The target is a PadR-like family transcriptional regulator from Bacillota: MDAQIKKGVIDMCILHIISKQDMYGYDVMKQMGALFPEVNDSTFYVILRRLNKEKLTEVYWGKDSNGPPRKYYHITEAGKNALVEDIDNWRKLIDIVSSIGI

The starting binder is a nanobody: EVQLVESGGGVVQPGGSLRLSCAASGFKIKYSSMSWVRQAPGKGPEWVSYILSSDGLIRYADSVKGRFTISRDNSKNTLYLQMNSLRPEDTALYYCAKPSQSPNDDYPRLSSQGTLVTVSS

Here is the predicted structure of the unmutated complex.
Amino acid sequence: MDAQIKKGVIDMCILHIISKQDMYGYDVMKQMGALFPEVNDSTFYVILRRLNKEKLTEVYWGKDSNGPPRKYYHITEAGKNALVEDIDNWRKLIDIVSSIGI
Amino acid sequence: EVQLVESGGGVVQPGGSLRLSCAASGFKIKYSSMSWVRQAPGKGPEWVSYILSSDGLIRYADSVKGRFTISRDNSKNTLYLQMNSLRPEDTALYYCAKPSQSPNDDYPRLSSQGTLVTVSS
Repeated sequence: MDAQIKKGVIDMCILHIISKQDMYGYDVMKQMGALFPEVNDSTFYVILRRLNKEKLTEVYWGKDSNGPPRKYYHITEAGKNALVEDIDNWRKLIDIVSSIGI
Repeated sequence: EVQLVESGGGVVQPGGSLRLSCAASGFKIKYSSMSWVRQAPGKGPEWVSYILSSDGLIRYADSVKGRFTISRDNSKNTLYLQMNSLRPEDTALYYCAKPSQSPNDDYPRLSSQGTLVTVSS
């Protein structure tokens, strides 16, 4: 799958899984890697850093069940708003493509 | 430069109370998540509590729930940990932590020496 076609879709997927519960970076890599096995883990890390820099997520040190504190990603209100908009645009795109028989 | 200075530790008997302070400079704690972490002698770091900036969510480790209270005073740029009903197992070096933007950090790095809490009879 072309990287430009995946751009934005990966962002939306990451925000979506984080919106269900706070996640530490390894769990994000694991879930996203299962969905996009052709995408390198380094790509997911770059996206996580960007989403945090854009304030769509907030990072914090929280509990890990078996070890030292871990860095968790929490979706912000801005992140929830961005996710809603991304899903709406994705649905509209699907409708457009479907309208011409694809 | 980001700096965090902890204070308020000391020696206290079981059942006692202490209030820890974390004075921050180089950033506004209002806009950052903040955590308390402790490290007992011979053990690795243990998360104690956090407070998030985005929605004010507060969480505690099970071992301290109901005894410890995290708070902040944004006008003084200071984070607090009120510790009540202290137990010998609370003996540790306590420090506050701000997360870095790097996704590669595995655990919080000490930015200061922390403040030592000793609970003994």

The site centers on the target's strand residues E58 to G62, R70, K71 and H74, with P69 in a loop and Y45 and R49 on a helix. Numbering runs sequentially along each chain, without an antibody scheme. All structures and outcomes here are computed, not measured. Each variant is compared with its parent, the best design so far.

## Positions 35 and 52

Should I prioritize S35->V with L52->I? No, predicted binding falls sharply. In the parent, binder S35 hydrogen-bonds to the backbone of target W61, and binder L52 rests against target E58, Y60 and H74. Valine lacks the hydroxyl and isoleucine branches closer to the backbone. Either could hurt, but the variant has no reliable pose to inspect.

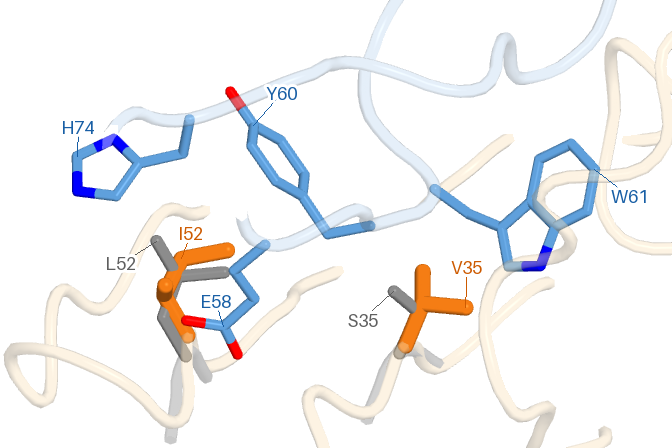
L52->I and S35->V laid onto the parent's pose, with old side chains gray, new ones orange, and target E58, Y60, W61 and H74 blue. The close-ups each come from a single predicted structure, whose polar contacts are dashed; the description keeps to bonds found in a majority of the models.

## Positions 53 and 55

Is the variant with S53->A and D55->S expected to bind less well than the parent? Yes, weaker binding is predicted. Alanine cannot keep binder S53's side-chain hydrogen bond to target E58, and serine may be too short to replace binder D55's bond to target H74. The new placement is uncertain, so neither loss can be singled out.

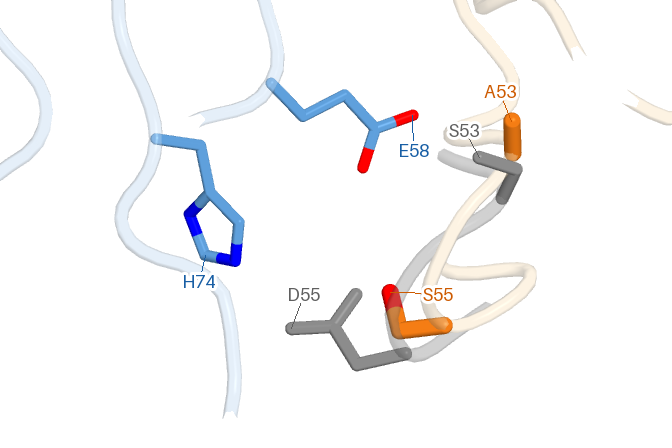
S53->A and D55->S beside target E58 and H74.

## Positions 53 and 99

What would you expect from S53->R with P99->V? Much weaker binding is predicted. Binder P99 lies against target V59, Y60 and W61, a fit that may depend on its rigid ring. Arginine complements target E58 in charge but may be too bulky. No dependable pose settles either possibility.

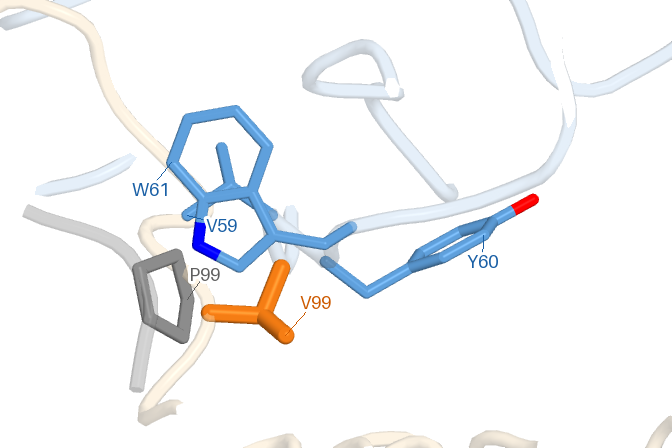
P99->V laid onto the parent's pose beside target V59, Y60 and W61.

## Positions 55 and 106

Would dropping D55->S with D106->E from the panel mean missing a better binder? No, predicted binding declines, and the pose is uncertain. Binder D106 only grazes target W61, P69 and R70. Suspicion falls more on D55->S, which again alters the partner of target H74.

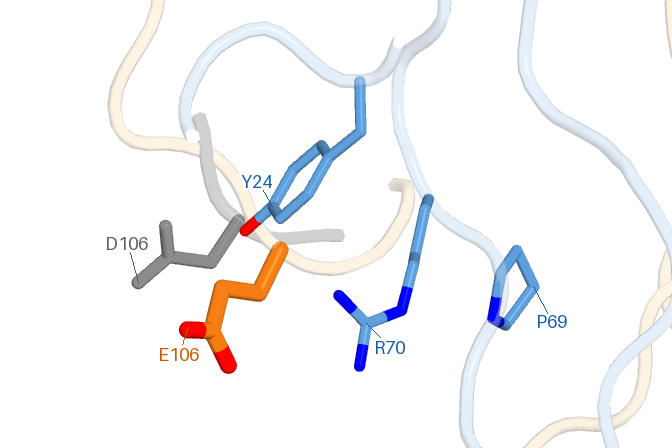
D106->E near target Y24, P69 and R70.

## Valine at 52

Should L52->V be avoided? Yes, modelled binding drops steeply from this mutation alone. No clear pose emerges, but valine is probably too short to cover target E58, Y60 and H74 as leucine does.

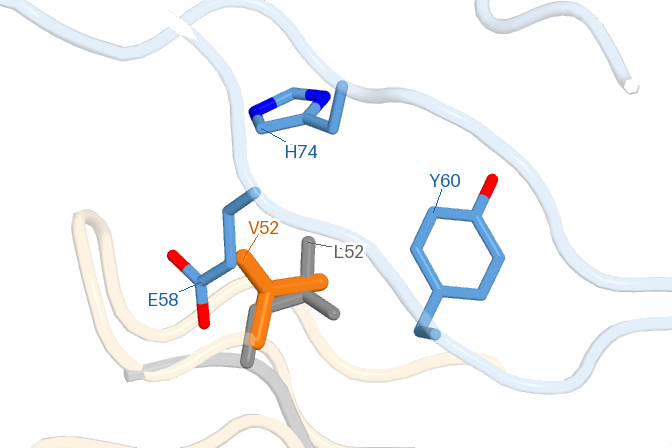
L52->V beside target E58, Y60 and H74.

## Asparagine at 52

Should I prioritize L52->N? No, predicted binding is far weaker, with no trustworthy pose. Asparagine resembles leucine in outline but is polar, which suggests that the rings of target Y60 and H74 prefer a nonpolar neighbor.

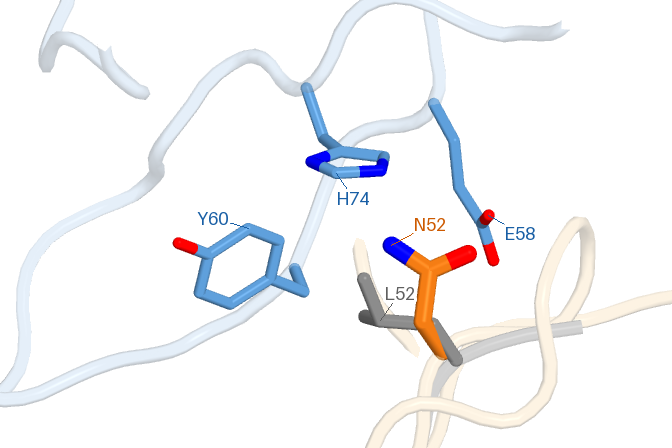
L52->N laid onto the parent's pose beside target E58, Y60 and H74.

## Positions 50, 52 and 102

Is the variant with Y50->W, L52->R and S102->W expected to bind less well than the parent? Yes, far weaker binding is predicted. In the parent, binder Y50 sits against target Y60 and G62, and binder S102's backbone bonds to target K71. The variant cannot be placed reliably. Its larger side chains may crowd the interface, though losing leucine could be enough.

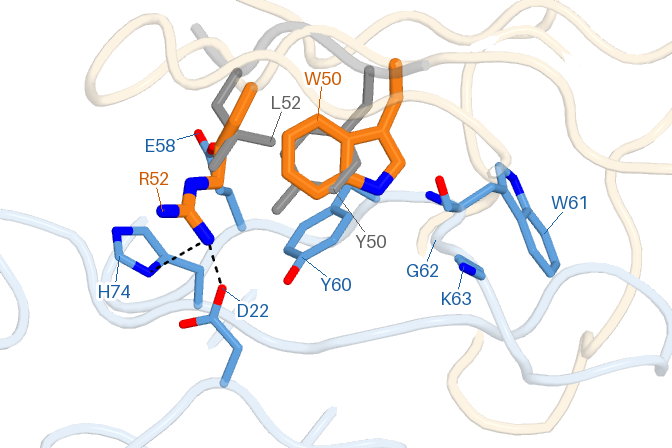
L52->R and Y50->W among target D22, E58, Y60, W61, G62, K63 and H74.

## Positions 50 and 52

What would you expect from Y50->N with L52->K? Expect a large drop in predicted binding. Lysine could in principle pair with target E58, but no convincing pose supports this. Both mutations probably sacrifice packing around target Y60.

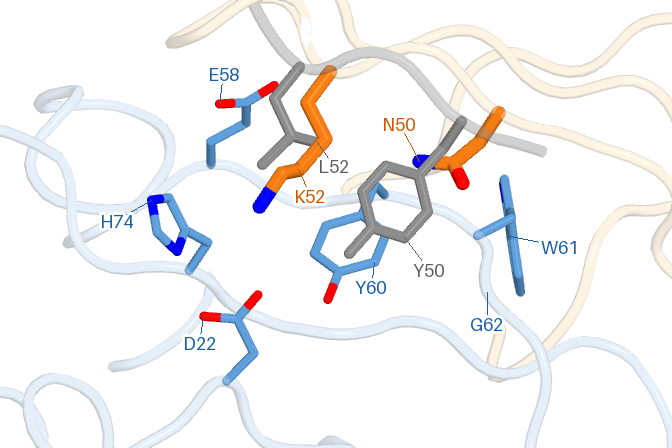
L52->K and Y50->N among target D22, E58, Y60, W61, G62 and H74.

## Positions 33 and 50

Would skipping S33->E with Y50->M mean missing a better binder? No, computed binding declines and the placement is unclear. Binder S33 nestles against target E58 and Y60, hydrogen-bonding to E58 and the V59 backbone. Glutamate there may repel target E58, while methionine gives up an aromatic contact with target Y60.

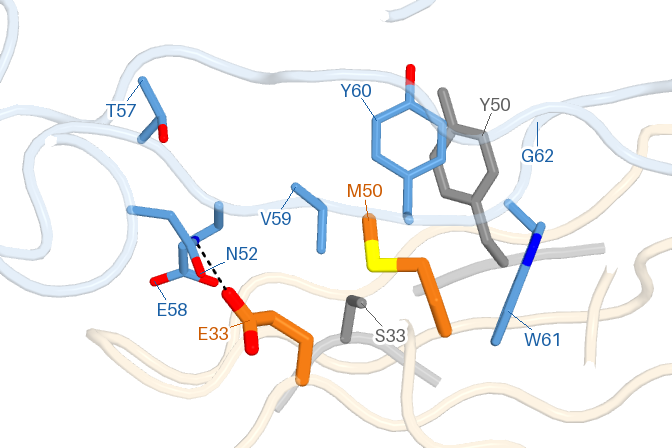
S33->E and Y50->M near target N52 and T57 through G62.

## Positions 100 and 106

Should S100->T with D106->E be avoided? No, it boosts predicted binding and becomes the parent. Binder T100 keeps the backbone hydrogen bond to target K71 but lacks serine's side-chain bond in this model, and binder E106 only brushes target W61. These contacts do not explain the gain.

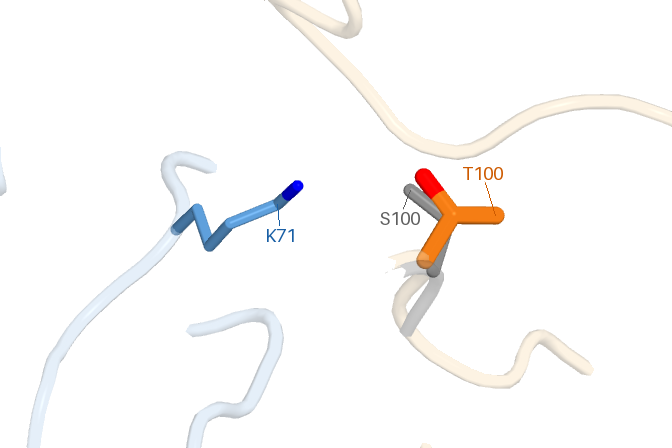
S100->T beside target K71.

## Position 108

Should I prioritize P108->V? Yes, predicted binding rises, and the mutation is carried forward. Valine preserves proline's packing against target W61 and P69 and adds a hydrogen bond between its backbone and P69's. Proline has no backbone NH to donate, so supplying one plausibly explains the gain.

Elsewhere, binder P103 meets target R49, binder D105's backbone bonds to target K71, and binder E106 forms a salt bridge with target R70. Binder P45 loses contact with target P69.

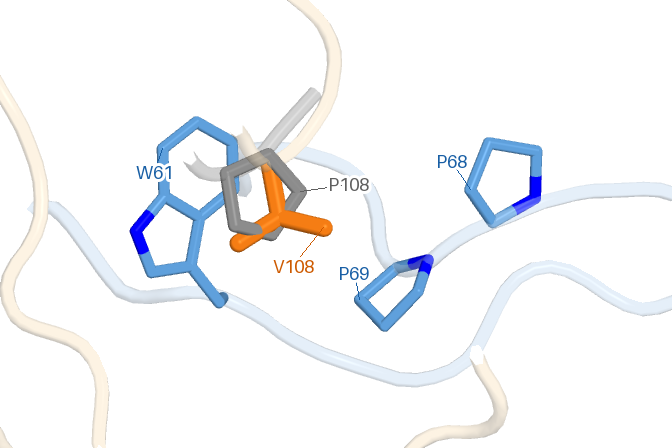
P108->V beside target W61, P68 and P69.

## Positions 33, 105 and 108

Is the variant with S33->I, D105->F and V108->L expected to bind less well than the parent? Yes, much weaker binding is predicted, without a reliable pose. Isoleucine removes the hydroxyl that bonds to target V59's backbone. The other, larger side chains may disturb backbone bonds to target K71 and P69, but the three effects cannot be separated.

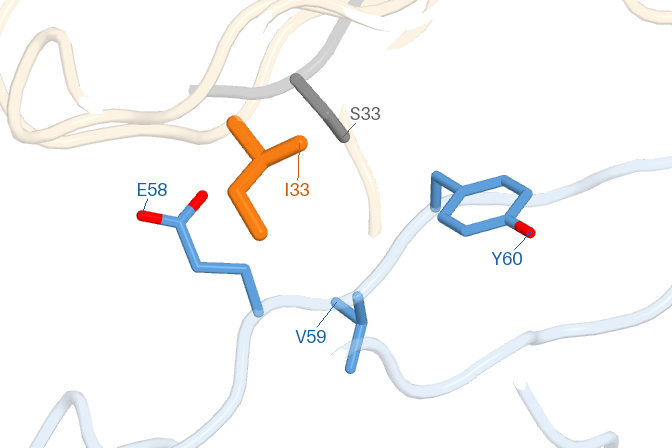
S33->I beside target E58, V59 and Y60.

## Position 53

What would you expect from S53->A alone? Predicted binding is roughly unchanged, so the parent stays. Alanine loses the side-chain hydrogen bond to target E58 but keeps the backbone one. The hydroxyl seems dispensable, which points to D55->S as the likelier problem in their earlier pairing, although that had a different parent.

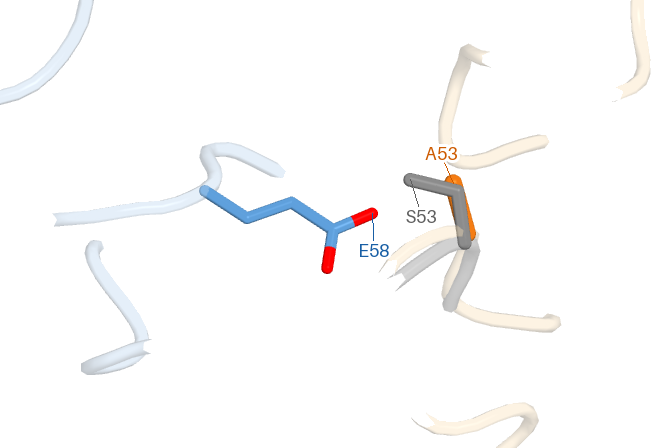
S53->A beside target E58.

## Positions 101 and 102

Would dropping Q101->D with S102->D mean missing a better binder? Yes, it is predicted to bind better and becomes the parent. Binder D102 retains the backbone bond to target K71 and gains packing and a salt bridge with target R49. Binder position 101 remains in only glancing contact, while binder N104 now meets target Y45. Added negative charge probably suits this basic patch, though neither mutation is tested alone.

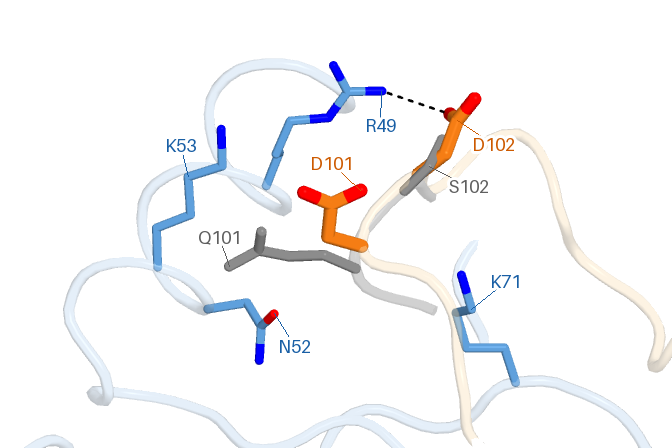
Q101->D and S102->D near target R49, N52, K53 and K71.

## Positions 52 and 106

Should L52->R with E106->W be avoided? Yes, predicted binding drops greatly. Binder R52 keeps leucine's packing partners and adds a salt bridge to target D22 and a hydrogen bond to target H74. However, binder D55 loses its own bond to that histidine and sits near the like-charged target E58. Binder S54 also loses contact with target T76.

Binder W106 lies against target Y24, G25, Y26 and M29, forfeiting glutamate's salt bridge to target R70 and hydrogen bond to target Y45. The disrupted polar pairings may outweigh the new contacts.

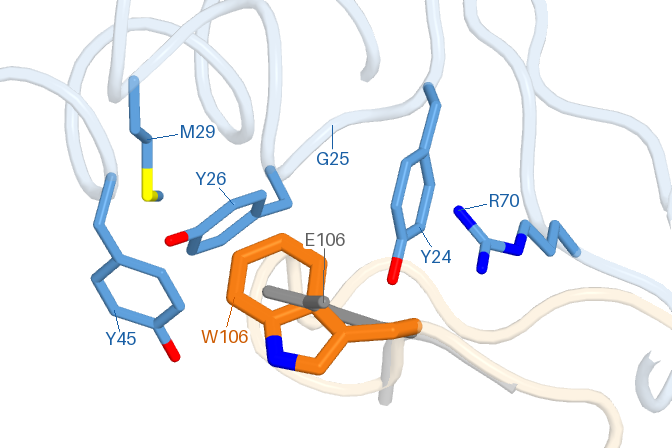
E106->W among target Y24, G25, Y26, M29, Y45 and R70.

## Positions 57, 104 and 109

Should I prioritize L57->T, N104->R and R109->S together? Yes, predicted binding rises, and all three are kept. Binder R104 lies against target Y45 as asparagine did. Binder T57 gives up a faint touch on target H74, and binder position 109 has no stable contact before or after. Binder P103 gains target L48, while binder E106 loses its bond to target Y45. These shifts leave the cause unclear.

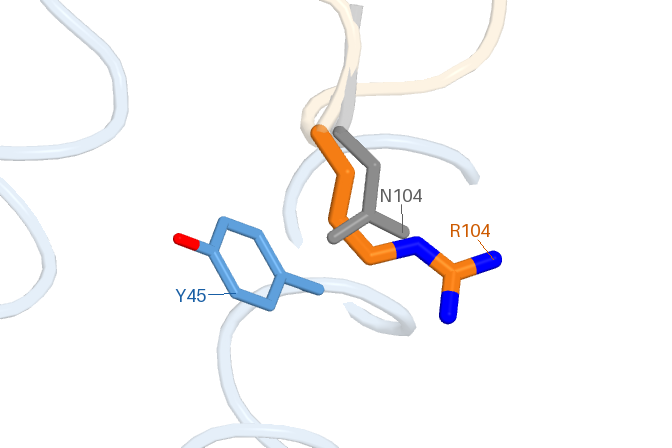
N104->R beside target Y45.

## What the predictions favor

The best design overall, predicted to bind far better than the start, carries L57->T, S100->T, Q101->D, S102->D, N104->R, D106->E, P108->V and R109->S: EVQLVESGGGVVQPGGSLRLSCAASGFKIKYSSMSWVRQAPGKGPEWVSYILSSDGTIRYADSVKGRFTISRDNSKNTLYLQMNSLRPEDTALYYCAKPTDDPRDEYVSLSSQGTLVTVSS

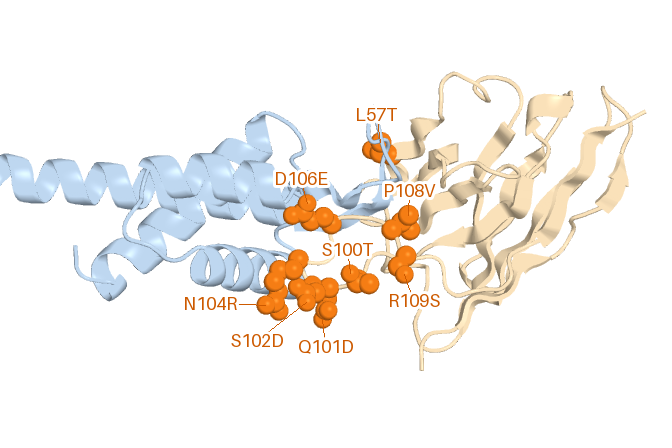
The final complex, with the target pale blue, the binder pale orange and mutated side chains as orange spheres.

Along the target's E58 to G62 strand and neighboring H74, the predictions favor keeping the binder's small, polar S33 and S35, aromatic W47 and Y50, hydrogen-bonding D55 and rigid P99, though support comes only from contacts or combined mutations. The clearest preference is for leucine at binder position 52, while 53 accepts serine or alanine.

In the binder's long loop, they favor acidic residues at 101 and 102 near target R49, which pairs with binder D101 in the final model. They also favor glutamate at 106 facing target R70, backbone bonds to target K71, and valine at 108, whose backbone can pair with target P69. They disfavor shortened or polar replacements for binder L52 and, less certainly, bulk at 33 or 106 and the loss of D55.